Researcher: The target is a Roadblock/LAMTOR2 domain-containing protein from Halobacteriales, possibly a single domain of it.

Target sequence: MDDRIETLVDLLESQAGDGLRGVFYGDFRERDYAIAHASEDALEGYEPGHVDEVVDEVVLDVLSADRKEALHDPVGPLRCTVEVYDDGVNVIVLGYEDAPTIFVGLDGDVSNVTPVLEAVQETLA

Starting minibinder: SRLRLIVTMDPRDPNYDAIINLLRNRLDRHNASAGDPKLSARALRHLQYVARRLMAEFPVRIDIVPA

Computed backbone of the complex, before any changes:
């Protein structure tokens, strides 16, 4: 797993450059996660506890995804949630056995969304 | 000031442990920051946010009360 995540981060850095802010992965329901990448801007600008609050948000999103999946049963499992802000995009990828949740934080360039999904599929499928 | 939570939720709910752990972590963060008013206020606002979102989406009641 760690080798594939390292490959994923390298690929995301090549695609998004300075626009890649962070990559977290793991079992967020159990709060058993790792930080695979955090940009220098993210590390320098974050107040204490900010990462912890981001993780709380991912946990909430994972729990909500289970409910949404049940509501939309005919379409199959929920594979991705995207949150677009004025100056940031969060991509939350679900459903890989060895990394049930992958959180990717990006700058506000929404054109990075599809490449993230493709990169995850290429490295973790 | 120190706080405690009153959580009413069916313990058989498959989300029970995850929800309780999330709430406990946020409560502990708030109570640990009691000596710094800025950190304590931020921690309380976040605890309130987490509680509101959980109550909006899950069959749980959460009351935040003085310890």
């Amino acid at each position: 797993m760690d080798d594939r995540i390292e490959t994923l981060v390298d690929l995301l850095e090549s695609q998004a450059g300075d626009g890649l802010r962070g990559v977290f992965y793991g079992d967020f329901r159990e709060r058993d996660y790792a930080i695979a990448h955090a940009s220098e801007d993210a590390l320098e600008g974050y107040e204490p506890g900010h990462v912890d609050e981001v993780v709380d948000e991912v946990v909430l999103d994972v729990l909500s995804a289970d409910r949404k999946e049940a509501l939309h049963d005919p379409v199959g499992p929920l594979r991705c949630t995207v949150e677009v802000y004025d100056d940031g995009v969060n991509v939350i990828v679900l459903g890989y056995e060895d990394a049930p949740t992958i959180f990717v934080g990006l700058d506000g360039d929404v054109s990075n969304v599809t490449p993230v999904l493709e990169a995850v599929q290429e490295t973790l499928a | 000031s120190r706080l405690r939570l009153i959580v009413t939720m069916d313990p058989r709910d498959p989300n029970y442990d995850a929800i309780i752990n999330l709430l406990r972590n946020r409560l502990d963060r708030h109570n640990a920051s009691a000596g710094d008013p800025k950190l304590s206020a931020r921690a309380l606002r976040h605890l309130q946010y987490v509680a509101r979102r959980l109550m909006a989406e899950f069959p749980v009641r959460i009351d935040i009360v003085p310890a």

Modeller: All structures and effects on binding here are computed from a model of the interface, and none is measured.

Researcher: The first trial combines R29G and R53Q. Binder R29, in helix 1, forms a salt bridge with target D52. Binder R53, in helix 2, pairs with target E57 and D61 and lies against L60. What happens?

Modeller: The pair is predicted to be neutral, so the starting design remains the running best. Glycine makes no lasting contact, and glutamine keeps only the packing on L60. Binder N25 settles against target R31, while binder H46 loses its packing on D56. The lost salt bridges may contribute little here, perhaps because water competes for exposed charges.

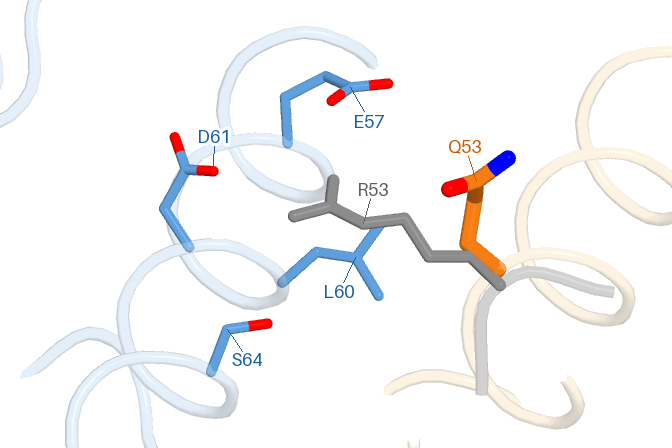
Binder substitution R53Q near target E57, L60 and D61, with the old side chain gray, the new one orange and target residues blue. Dashes in these pictures mark polar contacts in a single prediction; the text counts only contacts that most of the models share.

Researcher: What about L22R with E57S? Binder L22, in helix 1, rests on target D56 and L60. Binder E57, in helix 2, hydrogen-bonds to target S64 and has a backbone hydrogen bond with R67.

Modeller: Predicted affinity falls sharply, and the binder has no reliable modelled placement. A charge beside L60 could disrupt hydrophobic packing, and serine may be too short to reach S64, but the effects cannot be separated.

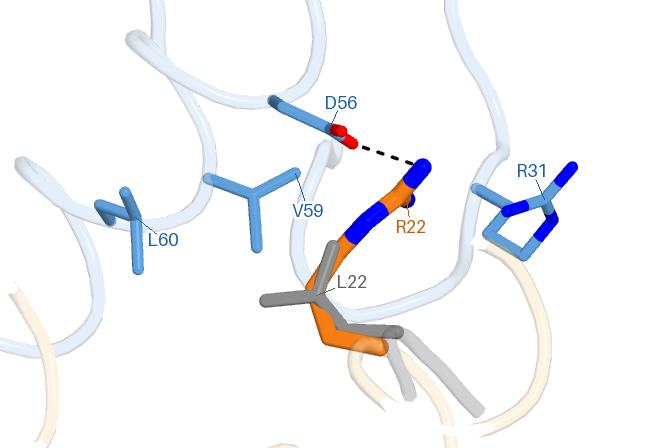
Binder substitution L22R with target D56, V59 and L60.

Researcher: Suppose that same leucine on D56 and L60 changes alone, as L22F.

Modeller: That is expected to be a weaker binder. The ring touches target R31 and V59 as well as D56 and L60, so the added contacts do not explain the result. Leucine's smaller, branched shape may simply fit better.

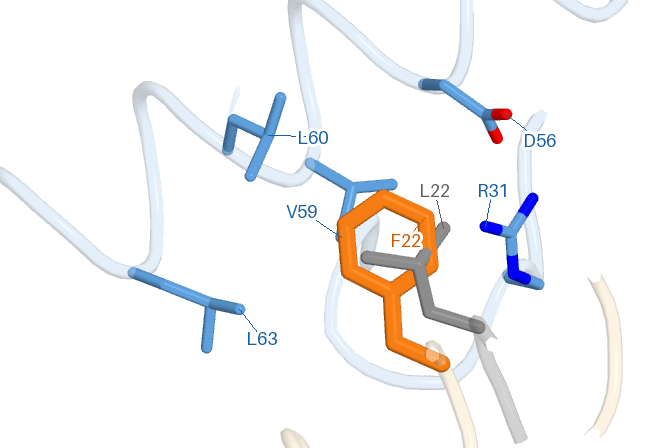
Binder substitution L22F with target R31, D56, V59 and L60.

Researcher: And K38R? This lysine in binder helix 2 has no persistent contact with the target.

Modeller: Predicted affinity is essentially unchanged. Arginine keeps the positive charge and finds no stable partner either.

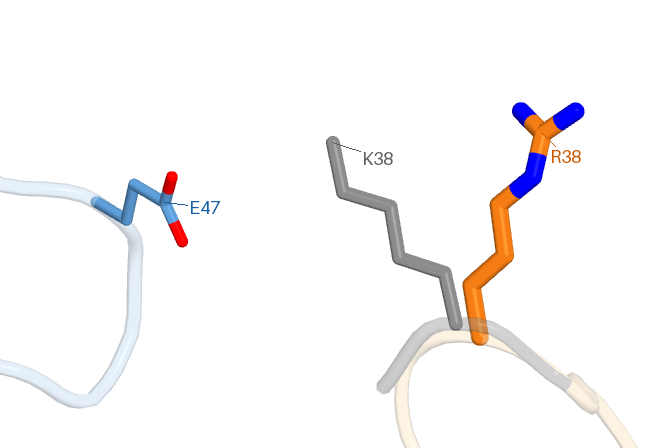
Binder substitution K38R with target E47.

Researcher: Next come R42V and H46R, both in helix 2. Binder R42 forms salt bridges with target E47 and E53. H46 packs against E53 and D56 and hydrogen-bonds to D56.

Modeller: Together they give a predicted loss. Valine no longer engages the target. R46 packs and pairs with E53 but lacks the histidine's contacts with D56, and binder N25 leans on target R31. Moving the arginine along the helix apparently fails to replace the original arrangement, though either substitution could be responsible.

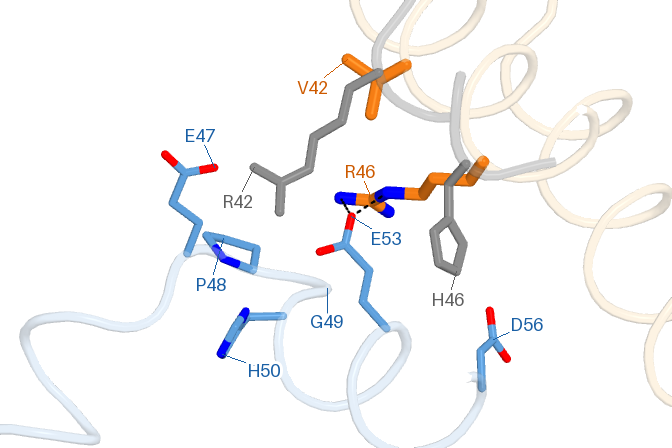
Binder substitutions H46R and R42V with target E47, E53 and D56.

Researcher: Binder N15, in helix 1, hydrogen-bonds to target R29. How does N15E fare?

Modeller: It is predicted to be neutral. Glutamate makes a salt bridge with that arginine, and binder A18 touches target L63. The new charge also sits near target D66, so attraction and repulsion may cancel.

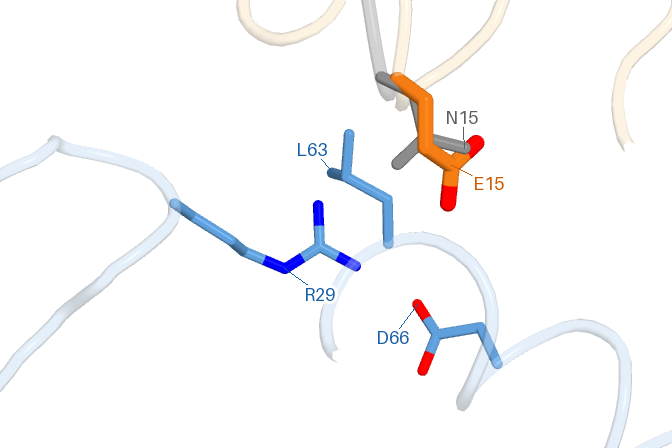
Binder substitution N15E with target R29, L63 and D66.

Researcher: What does N21L do? This helix 1 asparagine has no regular partner on the target.

Modeller: Predicted affinity rises, and this becomes the running best. Leucine packs against target E30, and binder A18 now rests on target R29. Even charged side chains have nonpolar stems, which probably give leucine a surface to cover. Leucine also favors a helix more than asparagine does.

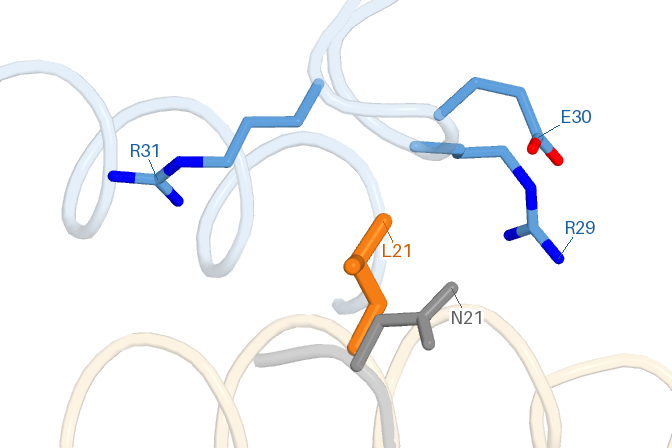
Binder substitution N21L with target R29, E30 and R31.

Researcher: With L21 in place, the next trial is A18T, at the helix 1 alanine resting on target R29.

Modeller: Predicted affinity holds level. Threonine hydrogen-bonds to R29 and packs against it and L63, but the backbone hydrogen bond between binder P14 and that arginine disappears. It looks like an even trade.

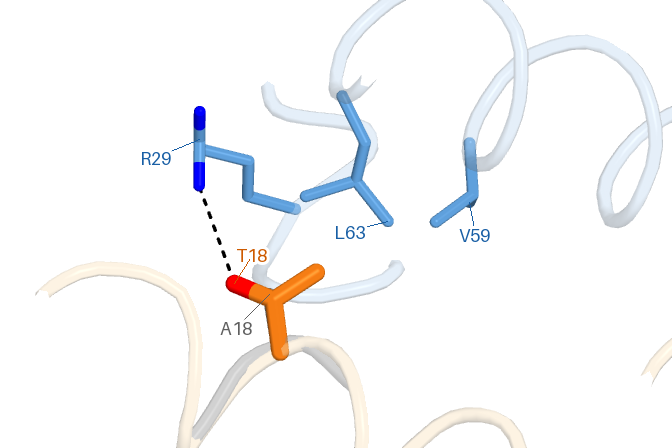
Binder substitution A18T with target R29, V59 and L63.

Researcher: Binder L21 lies against target E30. What about L21K?

Modeller: Predicted affinity is lower. Lysine still packs on E30 and hydrogen-bonds to its backbone, but forms no salt bridge. Compared with both asparagine and lysine, a nonpolar side chain seems to suit this spot better.

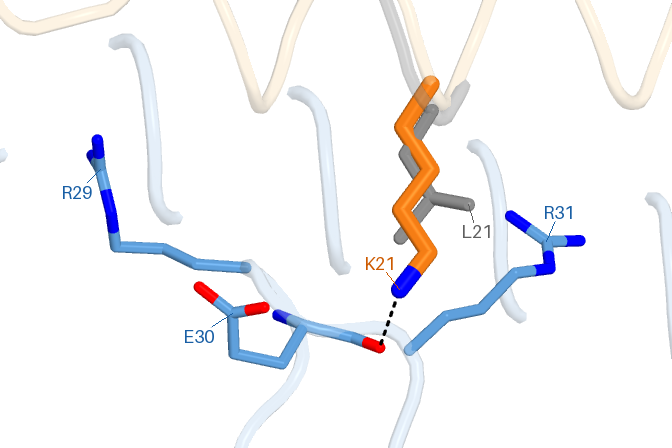
Binder substitution L21K with target R29, E30 and R31.

Researcher: Now R53K, at the binder arginine that pairs with target E57 and D61 and covers L60.

Modeller: There is no appreciable predicted gain or loss. Lysine keeps the L60 packing without the salt bridges, as glutamine did. That suggests the side chain's flexible stem matters more than its charged tip.

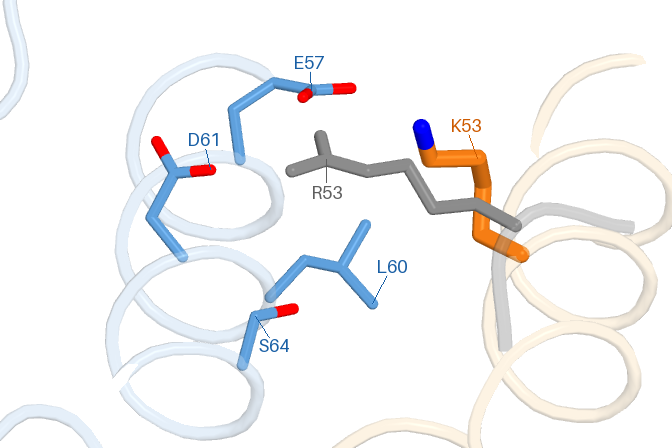
Binder substitution R53K with target E57, L60 and D61.

Researcher: And R53W, replacing the same arginine over E57, D61 and L60?

Modeller: This one is predicted to be deleterious. Tryptophan also packs on L60 without salt bridges, but binder E57 loses its hydrogen bond to target S64. Since lysine does without those bridges, the likelier problem is a bulky, rigid ring disturbing its neighbors.

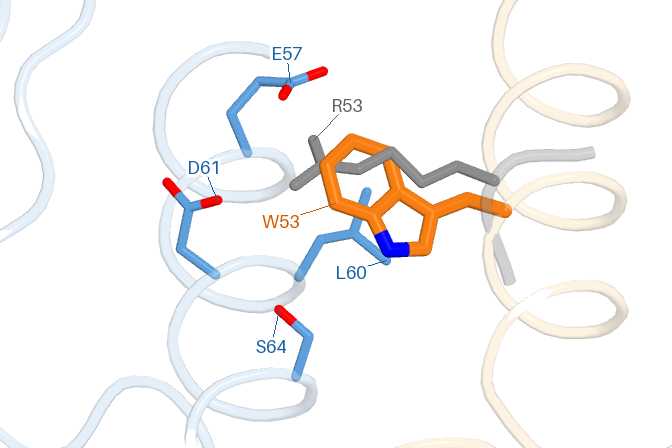
Binder substitution R53W with target E57, L60, D61 and S64.

Researcher: The next trial joins L54F and E57D in helix 2. Binder L54 touches target L60, and binder E57 hydrogen-bonds with S64 and R67.

Modeller: The result is a large predicted loss. Locally, F54 reaches L60 and L63, and D57 keeps the hydrogen bonds while adding a salt bridge to R67. In helix 1, however, A18 shifts from target R29 to L63, L21 leaves E30, and L22 leaves L60. One or both substitutions may tilt the binder, gaining contacts on one helix at the other's expense.

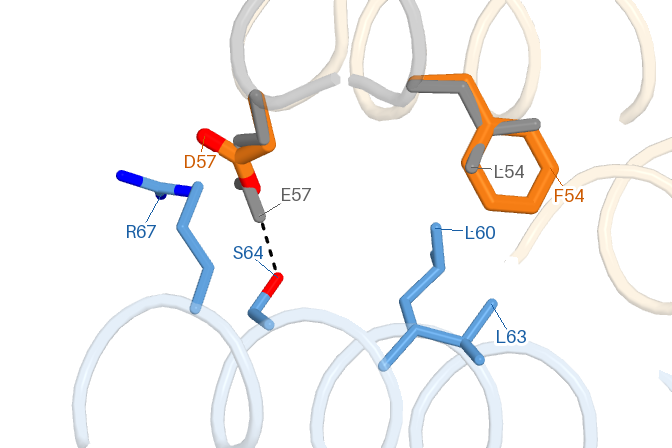
Binder substitutions E57D and L54F with target L60, L63, S64 and R67.

Researcher: What about H46Y with L54M? Binder H46 sits against target E53 and D56, hydrogen-bonding to the latter, and L54 sits against L60.

Modeller: This is expected to be a much weaker binder, and the prediction settles on no trustworthy bound arrangement. Tyrosine might crowd the histidine's site, or methionine might fit L60 poorly, but there are no dependable contacts to judge from.

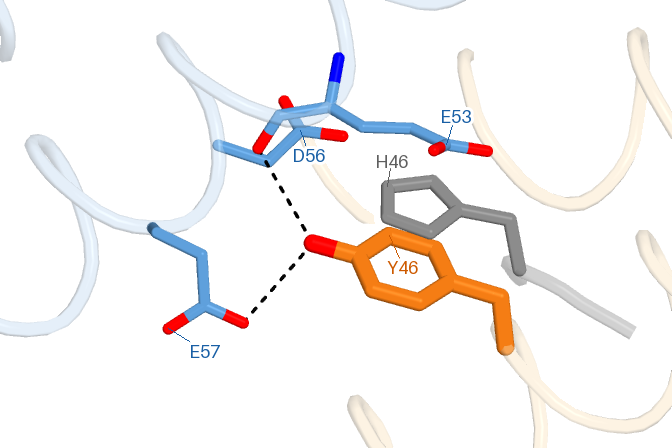
Binder substitution H46Y with target E53, D56 and E57.

Researcher: Then N25Y with E57R. Binder N25, in helix 1, only grazes target R31, while binder E57 hydrogen-bonds with S64 and R67.

Modeller: Predicted affinity falls. Tyrosine packs against R31 and D52 and hydrogen-bonds to D52. R57 retains the backbone hydrogen bond with R67 but loses the bond to S64. That loss, or a positive charge near target R67 and K68, could be the cost, although tyrosine's own effect is unknown.

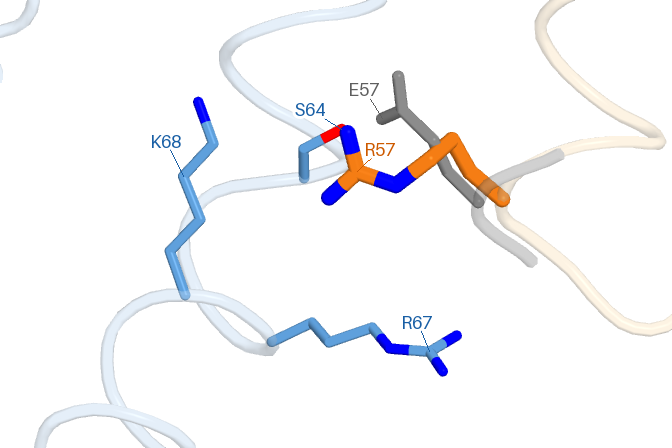
Binder substitution E57R with target S64, R67 and K68.

Researcher: How about R26M together with K38R? Binder R26, in helix 1, forms salt bridges with target D52 and D56, packs on D56, and lies close to the positive R31. K38 has no steady partner.

Modeller: Predicted affinity is much higher, and both substitutions join L21 in the running best. Methionine keeps the packing on D56, and R38 now pairs with target E47. Binder N25 packs against and hydrogen-bonds to target R31, although binder R29 is now near that positive charge too.

K38R alone was predicted to be neutral earlier, which points toward R26M, perhaps through relieved repulsion from R31. But R26M is never tried alone, and the E47 salt bridge may contribute in this combination.

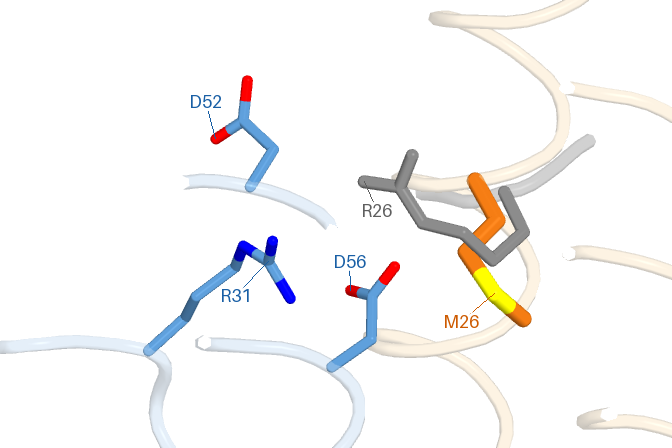
Binder substitution R26M with target R31, D52 and D56.

Researcher: On that design, what does H46T do? The histidine still packs against target E53 and D56 and hydrogen-bonds to D56.

Modeller: It brings a predicted loss. Threonine only brushes E53, and binder Y49 and R53 both lose contact with target E57. Histidine probably helps seat this stretch of helix 2, with a reach that threonine lacks.

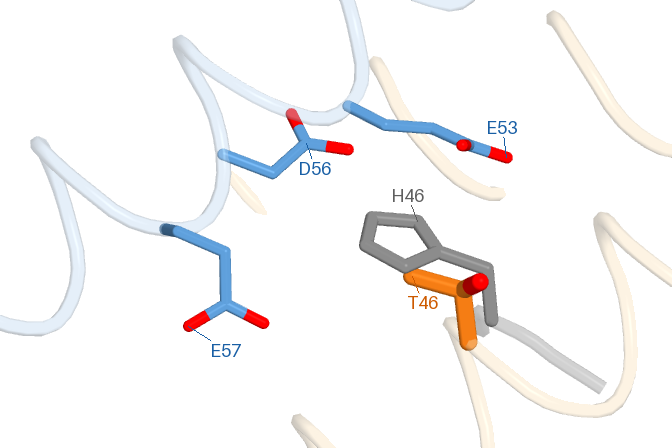
Binder substitution H46T with target E53, D56 and E57.

Researcher: Consider L22P with F58H. Binder L22 now covers target D56, V59 and L60, and F58, in the loop after helix 2, lies against L63.

Modeller: Predicted affinity falls steeply, and no credible binding position emerges. Proline tends to break a helix, and histidine is a more polar partner for L63. Either could undermine the hydrophobic contact.

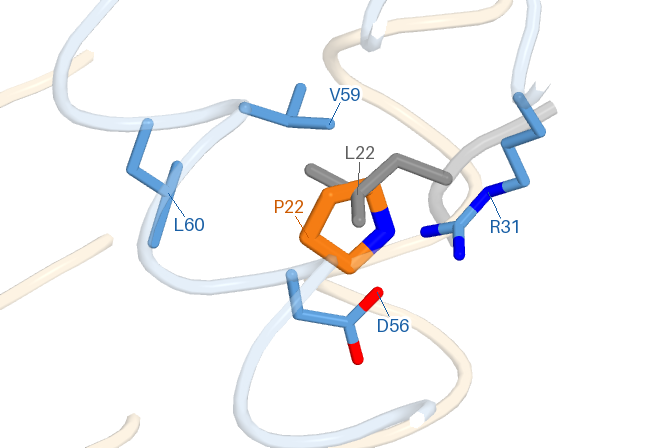
Binder substitution L22P with target D56, V59 and L60.

Researcher: And R29S? Binder R29 now packs against target D52 and forms a salt bridge with D56, while lying near R31.

Modeller: It is predicted to be deleterious, and serine makes no sustained contact. Glycine here was tolerated alongside R53Q, but binder R26 was then present to pair with D52 and D56. With methionine at 26, R29 may have taken over that job, making it harder to spare.

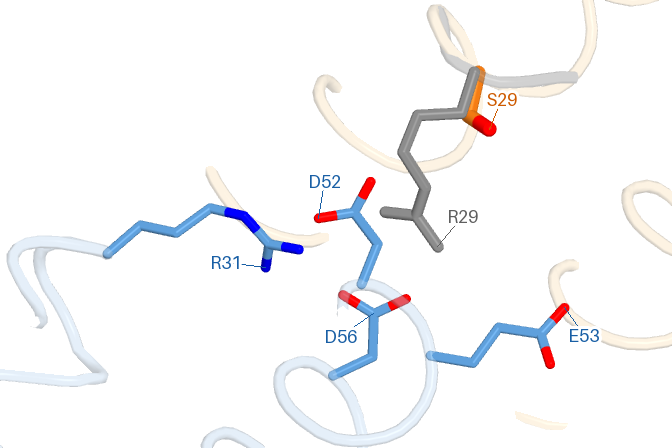
Binder substitution R29S with target R31, D52 and D56.

Researcher: Which design is best overall, and what does this target want from a binder?

Modeller: The best carries N21L, R26M and K38R. Its modelled interface is confident, and it is expected to be a much stronger binder than the starting design.

Final sequence: SRLRLIVTMDPRDPNYDAIILLLRNMLDRHNASAGDPRLSARALRHLQYVARRLMAEFPVRIDIVPA

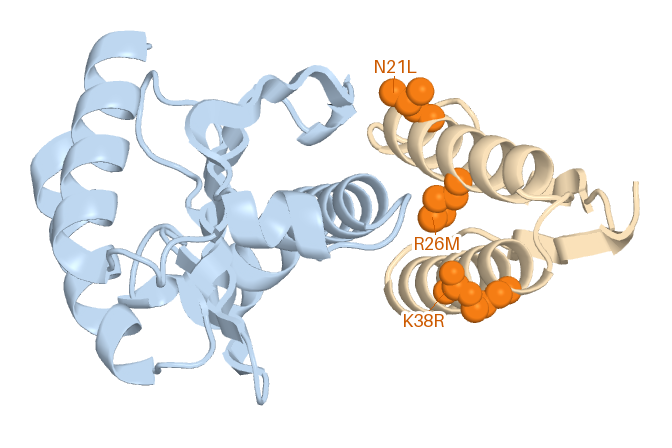
The final complex, with the target pale blue, the binder pale orange and the side chains that differ from the start as orange spheres.

The predictions favor nonpolar cover for the target's V59, L60 and L63, supplied by binder L22, V50, L54 and F58. Leucine is preferred to phenylalanine at 22, and to asparagine or lysine at 21, against target E30. Binder 53 appears to need a slender, flexible side chain over L60 more than it needs salt bridges.

On the surrounding acidic surface, the favored design places binder H46 against E53 and D56, Y49 against target E57, and arginines 29, 38 and 42 against D56, E47 and E53 respectively. Near target R31 it has uncharged M26 and N25. Binder E57 holds the hydrogen bond to S64, and every combination that changes it has lower predicted affinity, though none isolates its role.

The predictions argue against tryptophan at 53, a short side chain at 46, and shortening binder R29 once R26 is gone. Charge or proline at 22 also looks risky, on evidence from paired substitutions. Above all, they favor keeping both helices seated together, since extra local contacts can come with a predicted loss overall.